Student: The target is a KTSC domain-containing protein from Salisediminibacterium: MEQTTIRDGYFDHLKFDDSNKQLHVRFSSGKYFLHYEVNKFDYIGLLSSSQMRRYYEDTILKKYPPEDMKN

The starting nanobody, numbered sequentially, is: QVQLQESGGGLVQAGGSLRLSCAASGRTLRDFNMGWFRKAPGKEREFVAAIIRGSDITYYADSVKGRFAFSRDNAKNTVYLQMNSLKPEDTAVYYCVAQDPDGSSGGSLKPKYYWGQGTQVTVSS

Backbone model:
């Protein structure tokens, strides 16, 4: 399981579950989205993008509709 | 546009090693995240390994961690996948891929992918 702390005012941290191909996104707001069947290379693109928020909104959110993880 | 040519595949006994190469032309591979995927008959194409542009940080699928090592040689515009302790389950066509994460289409920020033609790896028991 890969975890990356971002702390950019939008993302808090990202966690990628390789075994289940799931992307966990925790936002600075405290919101938590789970994305299913995520291609690892799309996630790697997110990590290396010069505009991570825009990439996420334009690619990940559109391609992989999330489940809002209520607690 | 970038073109990718894989090589180094073949037949090997279980426990053996192979080194795959992927040579890039048209553009420097420094600008790309590079990856390897594999496709076995009756299975979905699956991620194997990636190396991140700039930092050369590597990522591996759990099934290959500790056995495979990914490296980049910018001077030769080539990336390598060293495959050790090979198992019959590693048998597949291996594809090299280049990803430009800052690609764009119609004002949207979308990654752009360039794929090689594949090289066969067969691991016998």

Tutor: The complexes are computer models, so every structure and binding outcome here is predicted rather than measured.

Student: What does Pro111Tyr do in the binder's CDR3?

Tutor: Predicted affinity increases, and this mutant becomes the best design so far. Proline lies against the target's Tyr55 and Thr59, and the larger tyrosine also reaches Asp58. The binder's Gln99 trades a hydrogen bond to the target's Phe41 backbone for one to Tyr55. Fuller coverage of this helix probably helps.

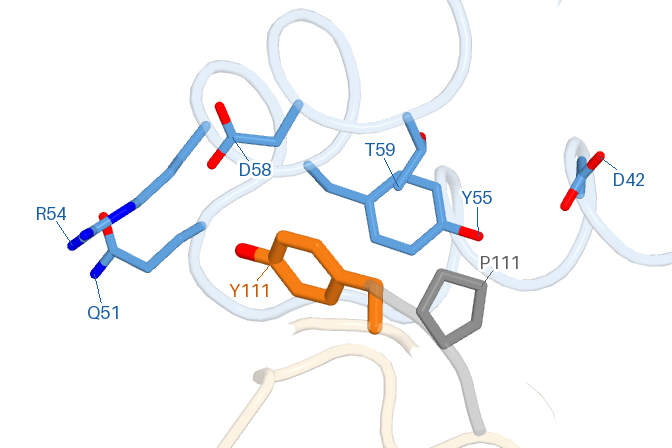
Pro111Tyr, old side chain gray and new orange, with target residues including Tyr55, Asp58 and Thr59 in blue. In every panel, a dashed line is a polar contact in that particular model; some don't hold up in repeat predictions, and the text doesn't count them.

Student: What about Tyr59His in CDR2 with Asp102Ser in CDR3?

Tutor: Predicted affinity decreases. Histidine keeps tyrosine's contact with the target's Ile44 but loses Lys40. Serine gives up aspartate's hydrogen bonds to the target's Ser50, bonding through its backbone to Gln51 instead. Either loss could be responsible.

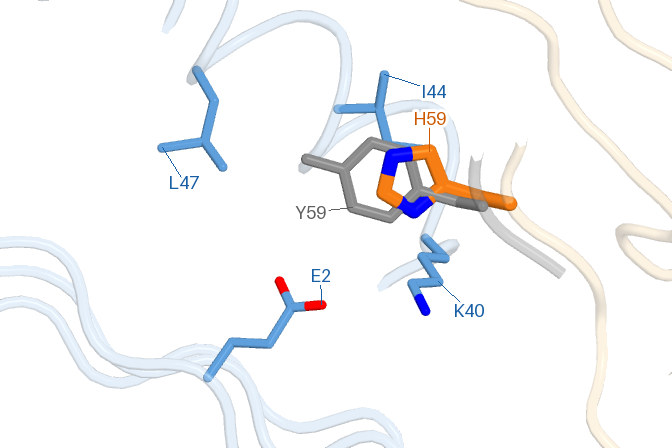
Tyr59His near the target's Lys40 and Ile44.

Student: And Gly35Gln in CDR1 with Val97Thr in CDR3?

Tutor: There is a large decrease in predicted affinity, and no reliable binding arrangement emerges. Glycine only grazes the target's Phe41, while valine rests against it. Polar groups may be unwelcome beside that ring.

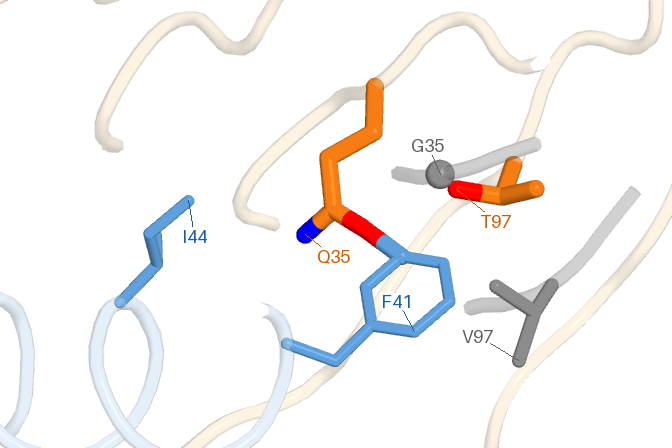
Gly35Gln and Val97Thr with the target's Phe41 and Ile44.

Student: How do Gln99Tyr and Pro101Asn fare in CDR3?

Tutor: Predicted affinity decreases sharply, leaving the complex too uncertain to inspect. Glutamine originally touches the target's Phe41 and Tyr55, and proline lies along Gly45, Ser48, Ser49 and Tyr55. A bulkier 99 or a less rigid 101 might disturb that fit.

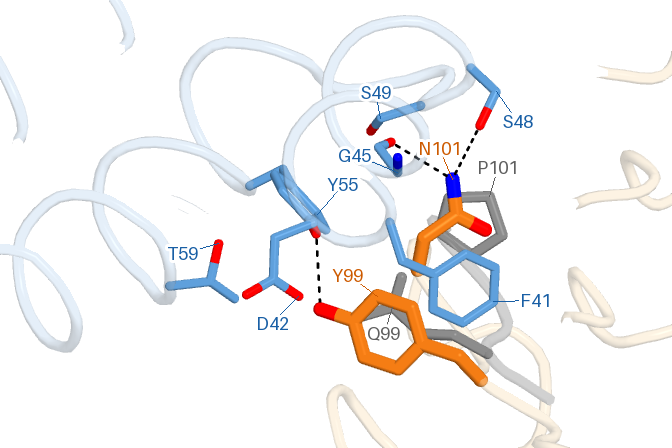
Gln99Tyr and Pro101Asn among the target's Phe41, Gly45, Ser49 and Tyr55.

Student: Suppose Pro101Ala accompanies the reversion Tyr111Pro?

Tutor: That decreases predicted affinity. Of proline's target partners, alanine keeps only Gly45, and the backbone hydrogen bond to Ser49 disappears. Binder position 111 also lets go of the target's Asp58, so both sites cover less surface.

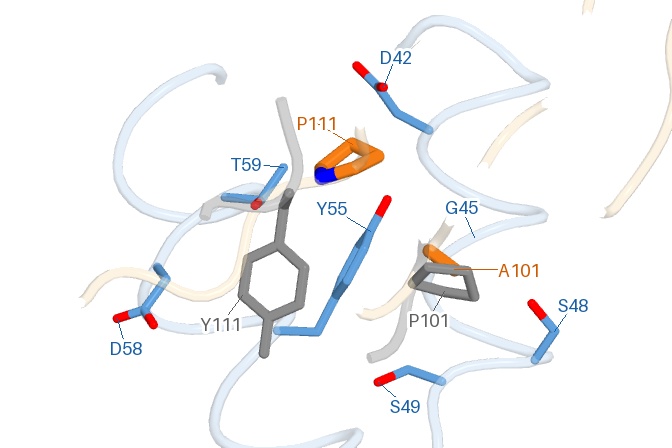
Pro101Ala and Tyr111Pro with the target's Gly45, Ser49, Tyr55 and Asp58.

Student: What happens with Arg53Ser in CDR2, plus Gln99Leu and Tyr111Gln?

Tutor: Predicted affinity decreases greatly, with no trustworthy placement of the binder. The substitutions replace an arginine bonded to the target's Ser48 backbone and two residues touching its Tyr55. Their separate effects are unknown.

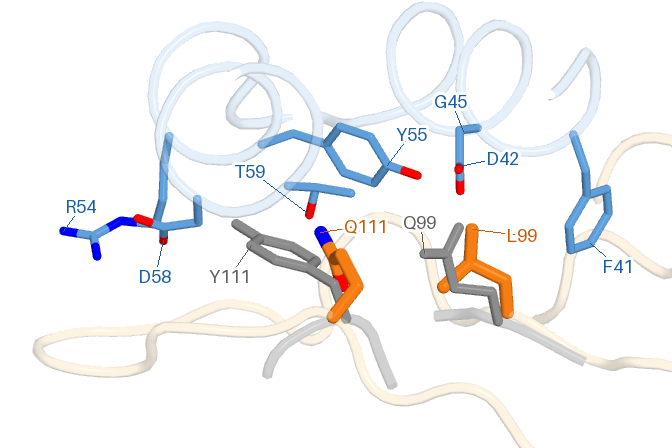
Gln99Leu and Tyr111Gln around the target's Phe41, Tyr55 and Thr59.

Student: What about Gly35Phe, Pro101Tyr and CDR3's Tyr113Ile?

Tutor: The binder's predicted affinity decreases, and it shifts on the target. Phenylalanine reaches the target's Phe41 and Ile44, but the new tyrosine loses Gly45, Ser48 and the hydrogen bond to Ser49. Isoleucine still touches Phe41 but, lacking a hydroxyl, forfeits the bonds to Asp42. Extra nonpolar contact apparently fails to compensate.

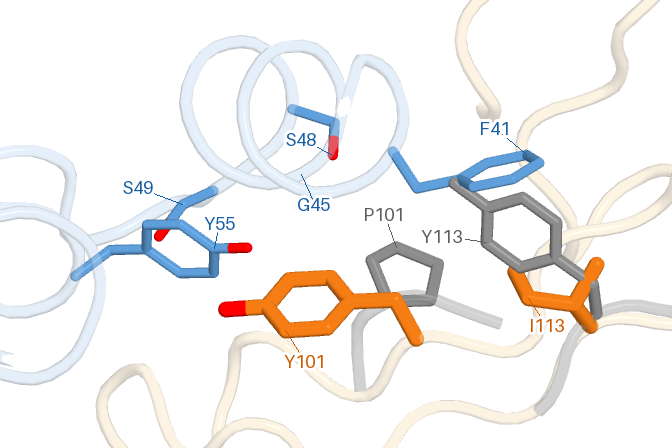
Pro101Tyr and Tyr113Ile near the target's Phe41, Ser49 and Tyr55, with the old binder overlaid on the new pose.

Student: Does Ser108Tyr in CDR3 matter?

Tutor: Predicted affinity is essentially unchanged, so the serine stays. Neither residue makes lasting contact with the target, which probably explains it.

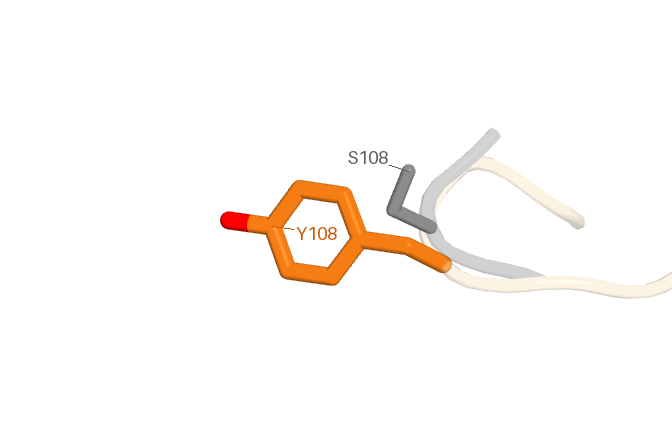
Ser108Tyr, with no target residue close enough to draw.

Student: And Gln99Ile alone?

Tutor: Predicted affinity holds about level, and glutamine is retained. Isoleucine touches the target's Phe41 and Tyr55 as before, without the hydrogen bond to Tyr55. That bond seems dispensable if a suitably shaped side chain meets both rings.

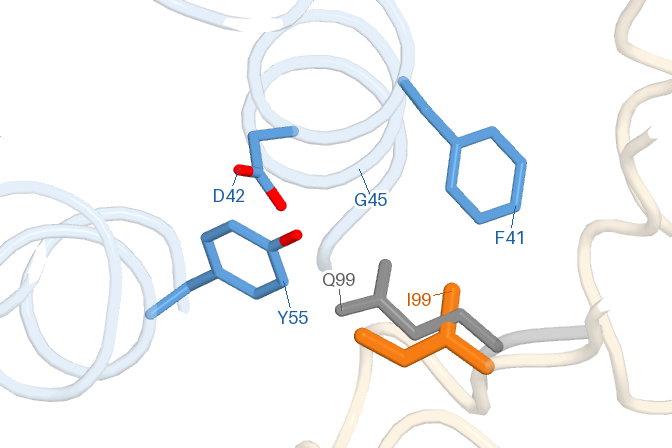
Gln99Ile with the target's Phe41 and Tyr55.

Student: What comes of Gly54Asn in CDR2, with Ser104Tyr and Tyr111Pro in CDR3?

Tutor: There is little change in predicted affinity, and none is kept. Binder position 54 has no stable target contact either way. Proline loses the target's Asp58, while Tyr104 reaches its Arg54, which serine did not, perhaps offsetting the loss.

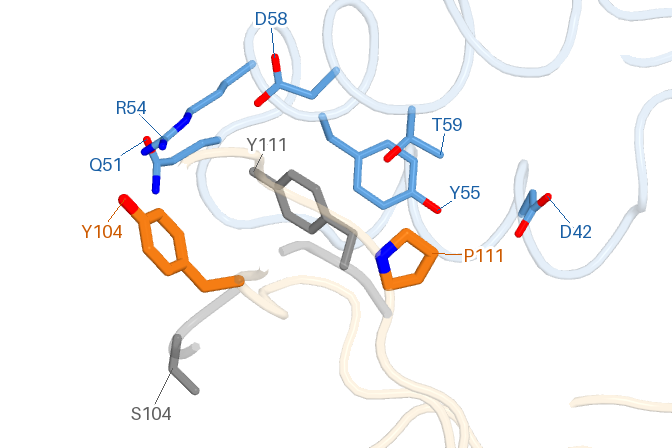
Ser104Tyr and Tyr111Pro near the target's Arg54, Tyr55 and Asp58.

Student: How about Asn33His in CDR1, with Tyr59Arg and Tyr113Asp?

Tutor: Predicted affinity decreases steeply, and the binder finds no convincing position. The original residues touch the target's Phe41 and Ile44 and hydrogen-bond to Ser48 and Asp42. Repulsion could contribute, since arginine would sit near the target's Lys40 and aspartate near its Asp42.

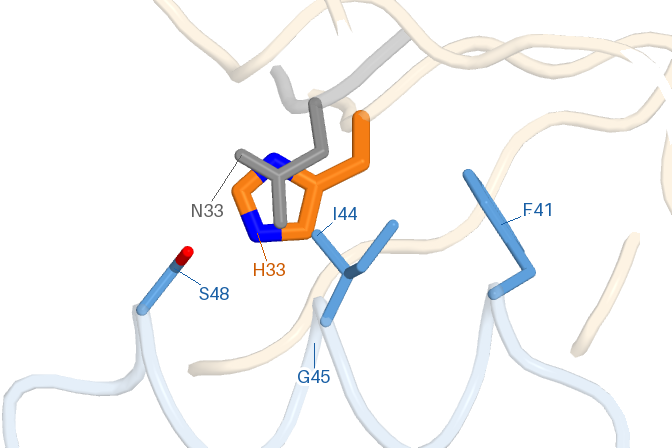
Asn33His beside the target's Phe41, Ile44 and Ser48.

Student: What do Met34Ile in CDR1 and Arg53Lys do?

Tutor: They increase predicted affinity, and both are carried forward. Isoleucine, like methionine, merely brushes the target's Phe41, and lysine loses arginine's hydrogen bond to the Ser48 backbone. The contacts do not explain this gain.

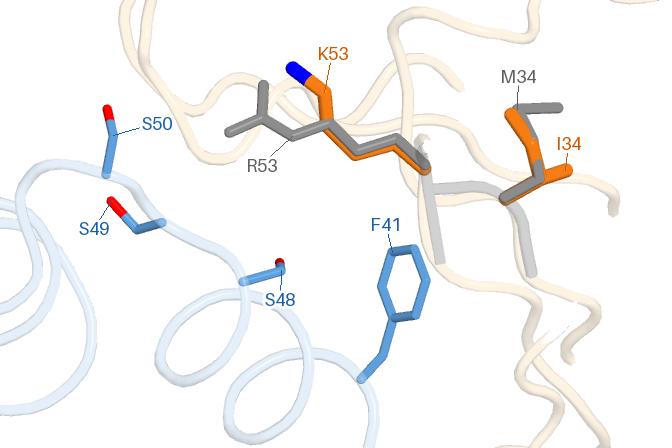
Met34Ile and Arg53Lys with the target's Phe41 and Ser48.

Student: And Gly35Ala, with Gln99Phe and Lys110Trp in CDR3?

Tutor: A large decrease in predicted affinity follows. Alanine presses on the target's Phe41, phenylalanine keeps contact with Phe41 and Tyr55 without the hydrogen bond, and tryptophan removes a positive charge near Arg54 but makes no lasting contact. This hardly explains the drop, though crowding around Phe41 is possible.

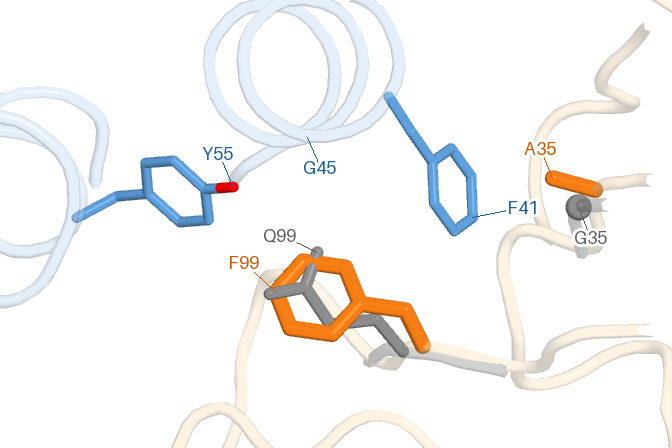
Gly35Ala and Gln99Phe near the target's Phe41 and Tyr55.

Student: What about Asp102Glu, Tyr111Pro and Tyr113Glu?

Tutor: Predicted affinity decreases markedly. Glu102 preserves the hydrogen bonds to the target's Ser50, but proline loses Asp58. Glu113 abandons the target's Phe41 and replaces a hydrogen bond to Asp42 with a nearby negative charge, a plausible source of repulsion.

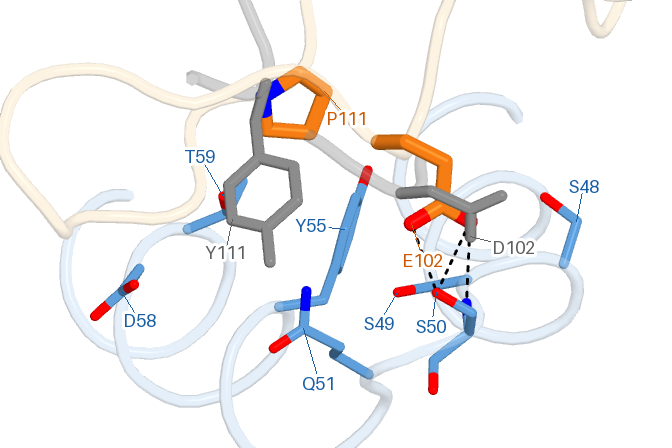
Asp102Glu and Tyr111Pro with the target's Ser50, Tyr55 and Asp58.

Student: How does a mutant with Gln99Arg, Tyr111His and Tyr113His compare?

Tutor: Its predicted affinity decreases substantially. Arginine adds a salt bridge to the target's Asp42 and a hydrogen bond to Thr59. However, His111 loses tyrosine's hold on the helix, and His113 keeps Phe41 without bonding to Asp42. Those losses may outweigh the gains, or arginine may itself fit poorly.

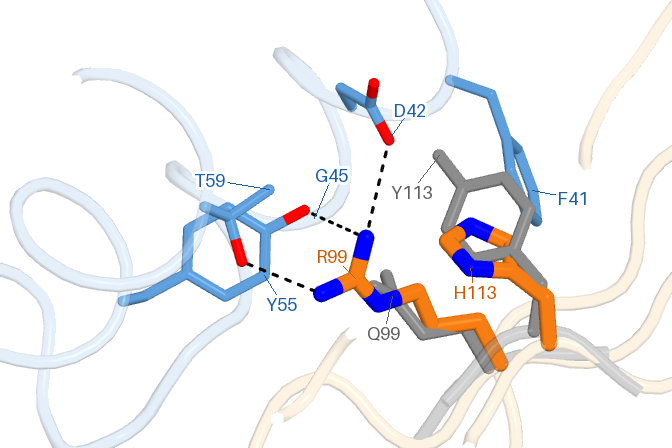
Gln99Arg and Tyr113His among the target's Phe41, Asp42, Tyr55 and Thr59.

Student: And the reversion Ile34Met with Pro101Leu?

Tutor: Predicted affinity decreases. Binder position 34 still only skims the target's Phe41. Leucine reaches Tyr55 but loses proline's contact and backbone hydrogen bond with Ser49, while the binder's Gln99 leaves Tyr55. Proline may shape this loop, though the reversion could also contribute.

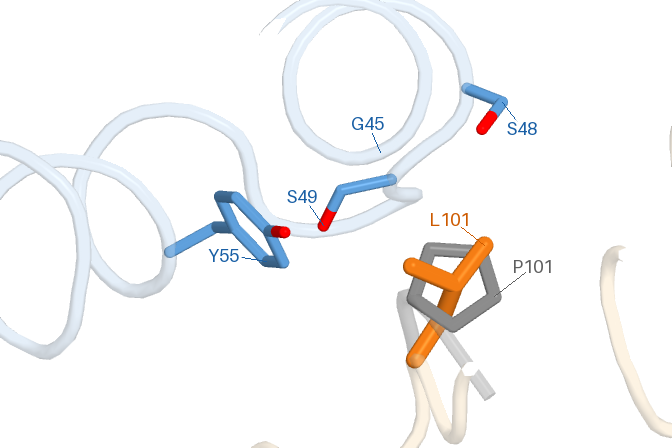
Pro101Leu with the target's Gly45, Ser48, Ser49 and Tyr55.

Student: What about Asn33Met, Tyr59Phe and Tyr111Phe?

Tutor: Together they increase predicted affinity, and all three are kept. Methionine gives up asparagine's hydrogen bond to the target's Ser48 but extends from Phe41 onto Ile44 and Gly45. Phe59 stays on the target's Ile44, and Phe111 adds Arg54 to its contacts with Tyr55, Asp58 and Thr59. Broader nonpolar packing probably helps, though no single substitution can be credited.

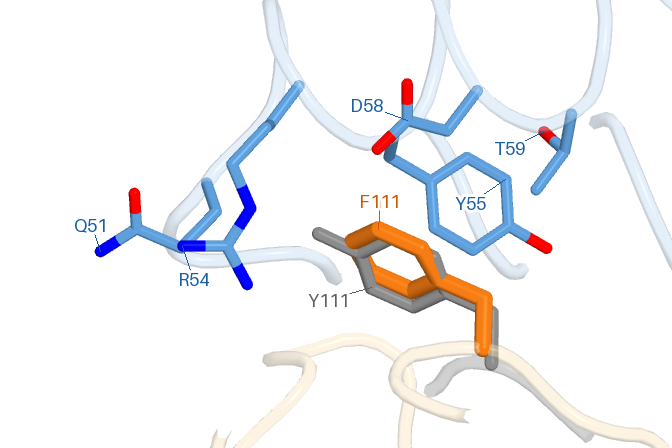
Tyr111Phe against the target's Arg54, Tyr55, Asp58 and Thr59.

Student: Which design is best overall?

Tutor: That last mutant, which differs from the start by Asn33Met, Met34Ile, Arg53Lys, Tyr59Phe and Pro111Phe. Its predicted affinity is far higher, with moderate confidence in the modeled interface: QVQLQESGGGLVQAGGSLRLSCAASGRTLRDFMIGWFRKAPGKEREFVAAIIKGSDITFYADSVKGRFAFSRDNAKNTVYLQMNSLKPEDTAVYYCVAQDPDGSSGGSLKFKYYWGQGTQVTVSS

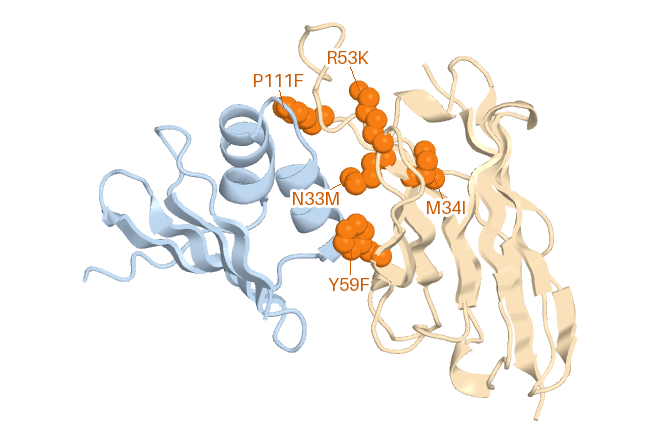
The final complex, target pale blue and binder pale orange, with side chains that differ from the start as orange spheres.

Student: What does this target want from a binder?

Tutor: The predictions favor nonpolar coverage of the target's Phe41 and Ile44, supplied by the binder's Met33, Phe37, Phe47, Ala50, Phe59 and Val97. They also favor phenylalanine or tyrosine at binder position 111, against the target's Tyr55 helix. Glutamine or isoleucine at 99 bridges the target's Phe41 and Tyr55.

Evidence from combined substitutions is less certain, but supports keeping the binder's Gly35, Pro101 along the target's Gly45 and Ser49, Asp102 bonded to Ser50, and Tyr113 bonded to Asp42. It argues against aromatic rings at 99, polar replacements at 35 and 97, and especially negative charge at 113, beside the target's Asp42.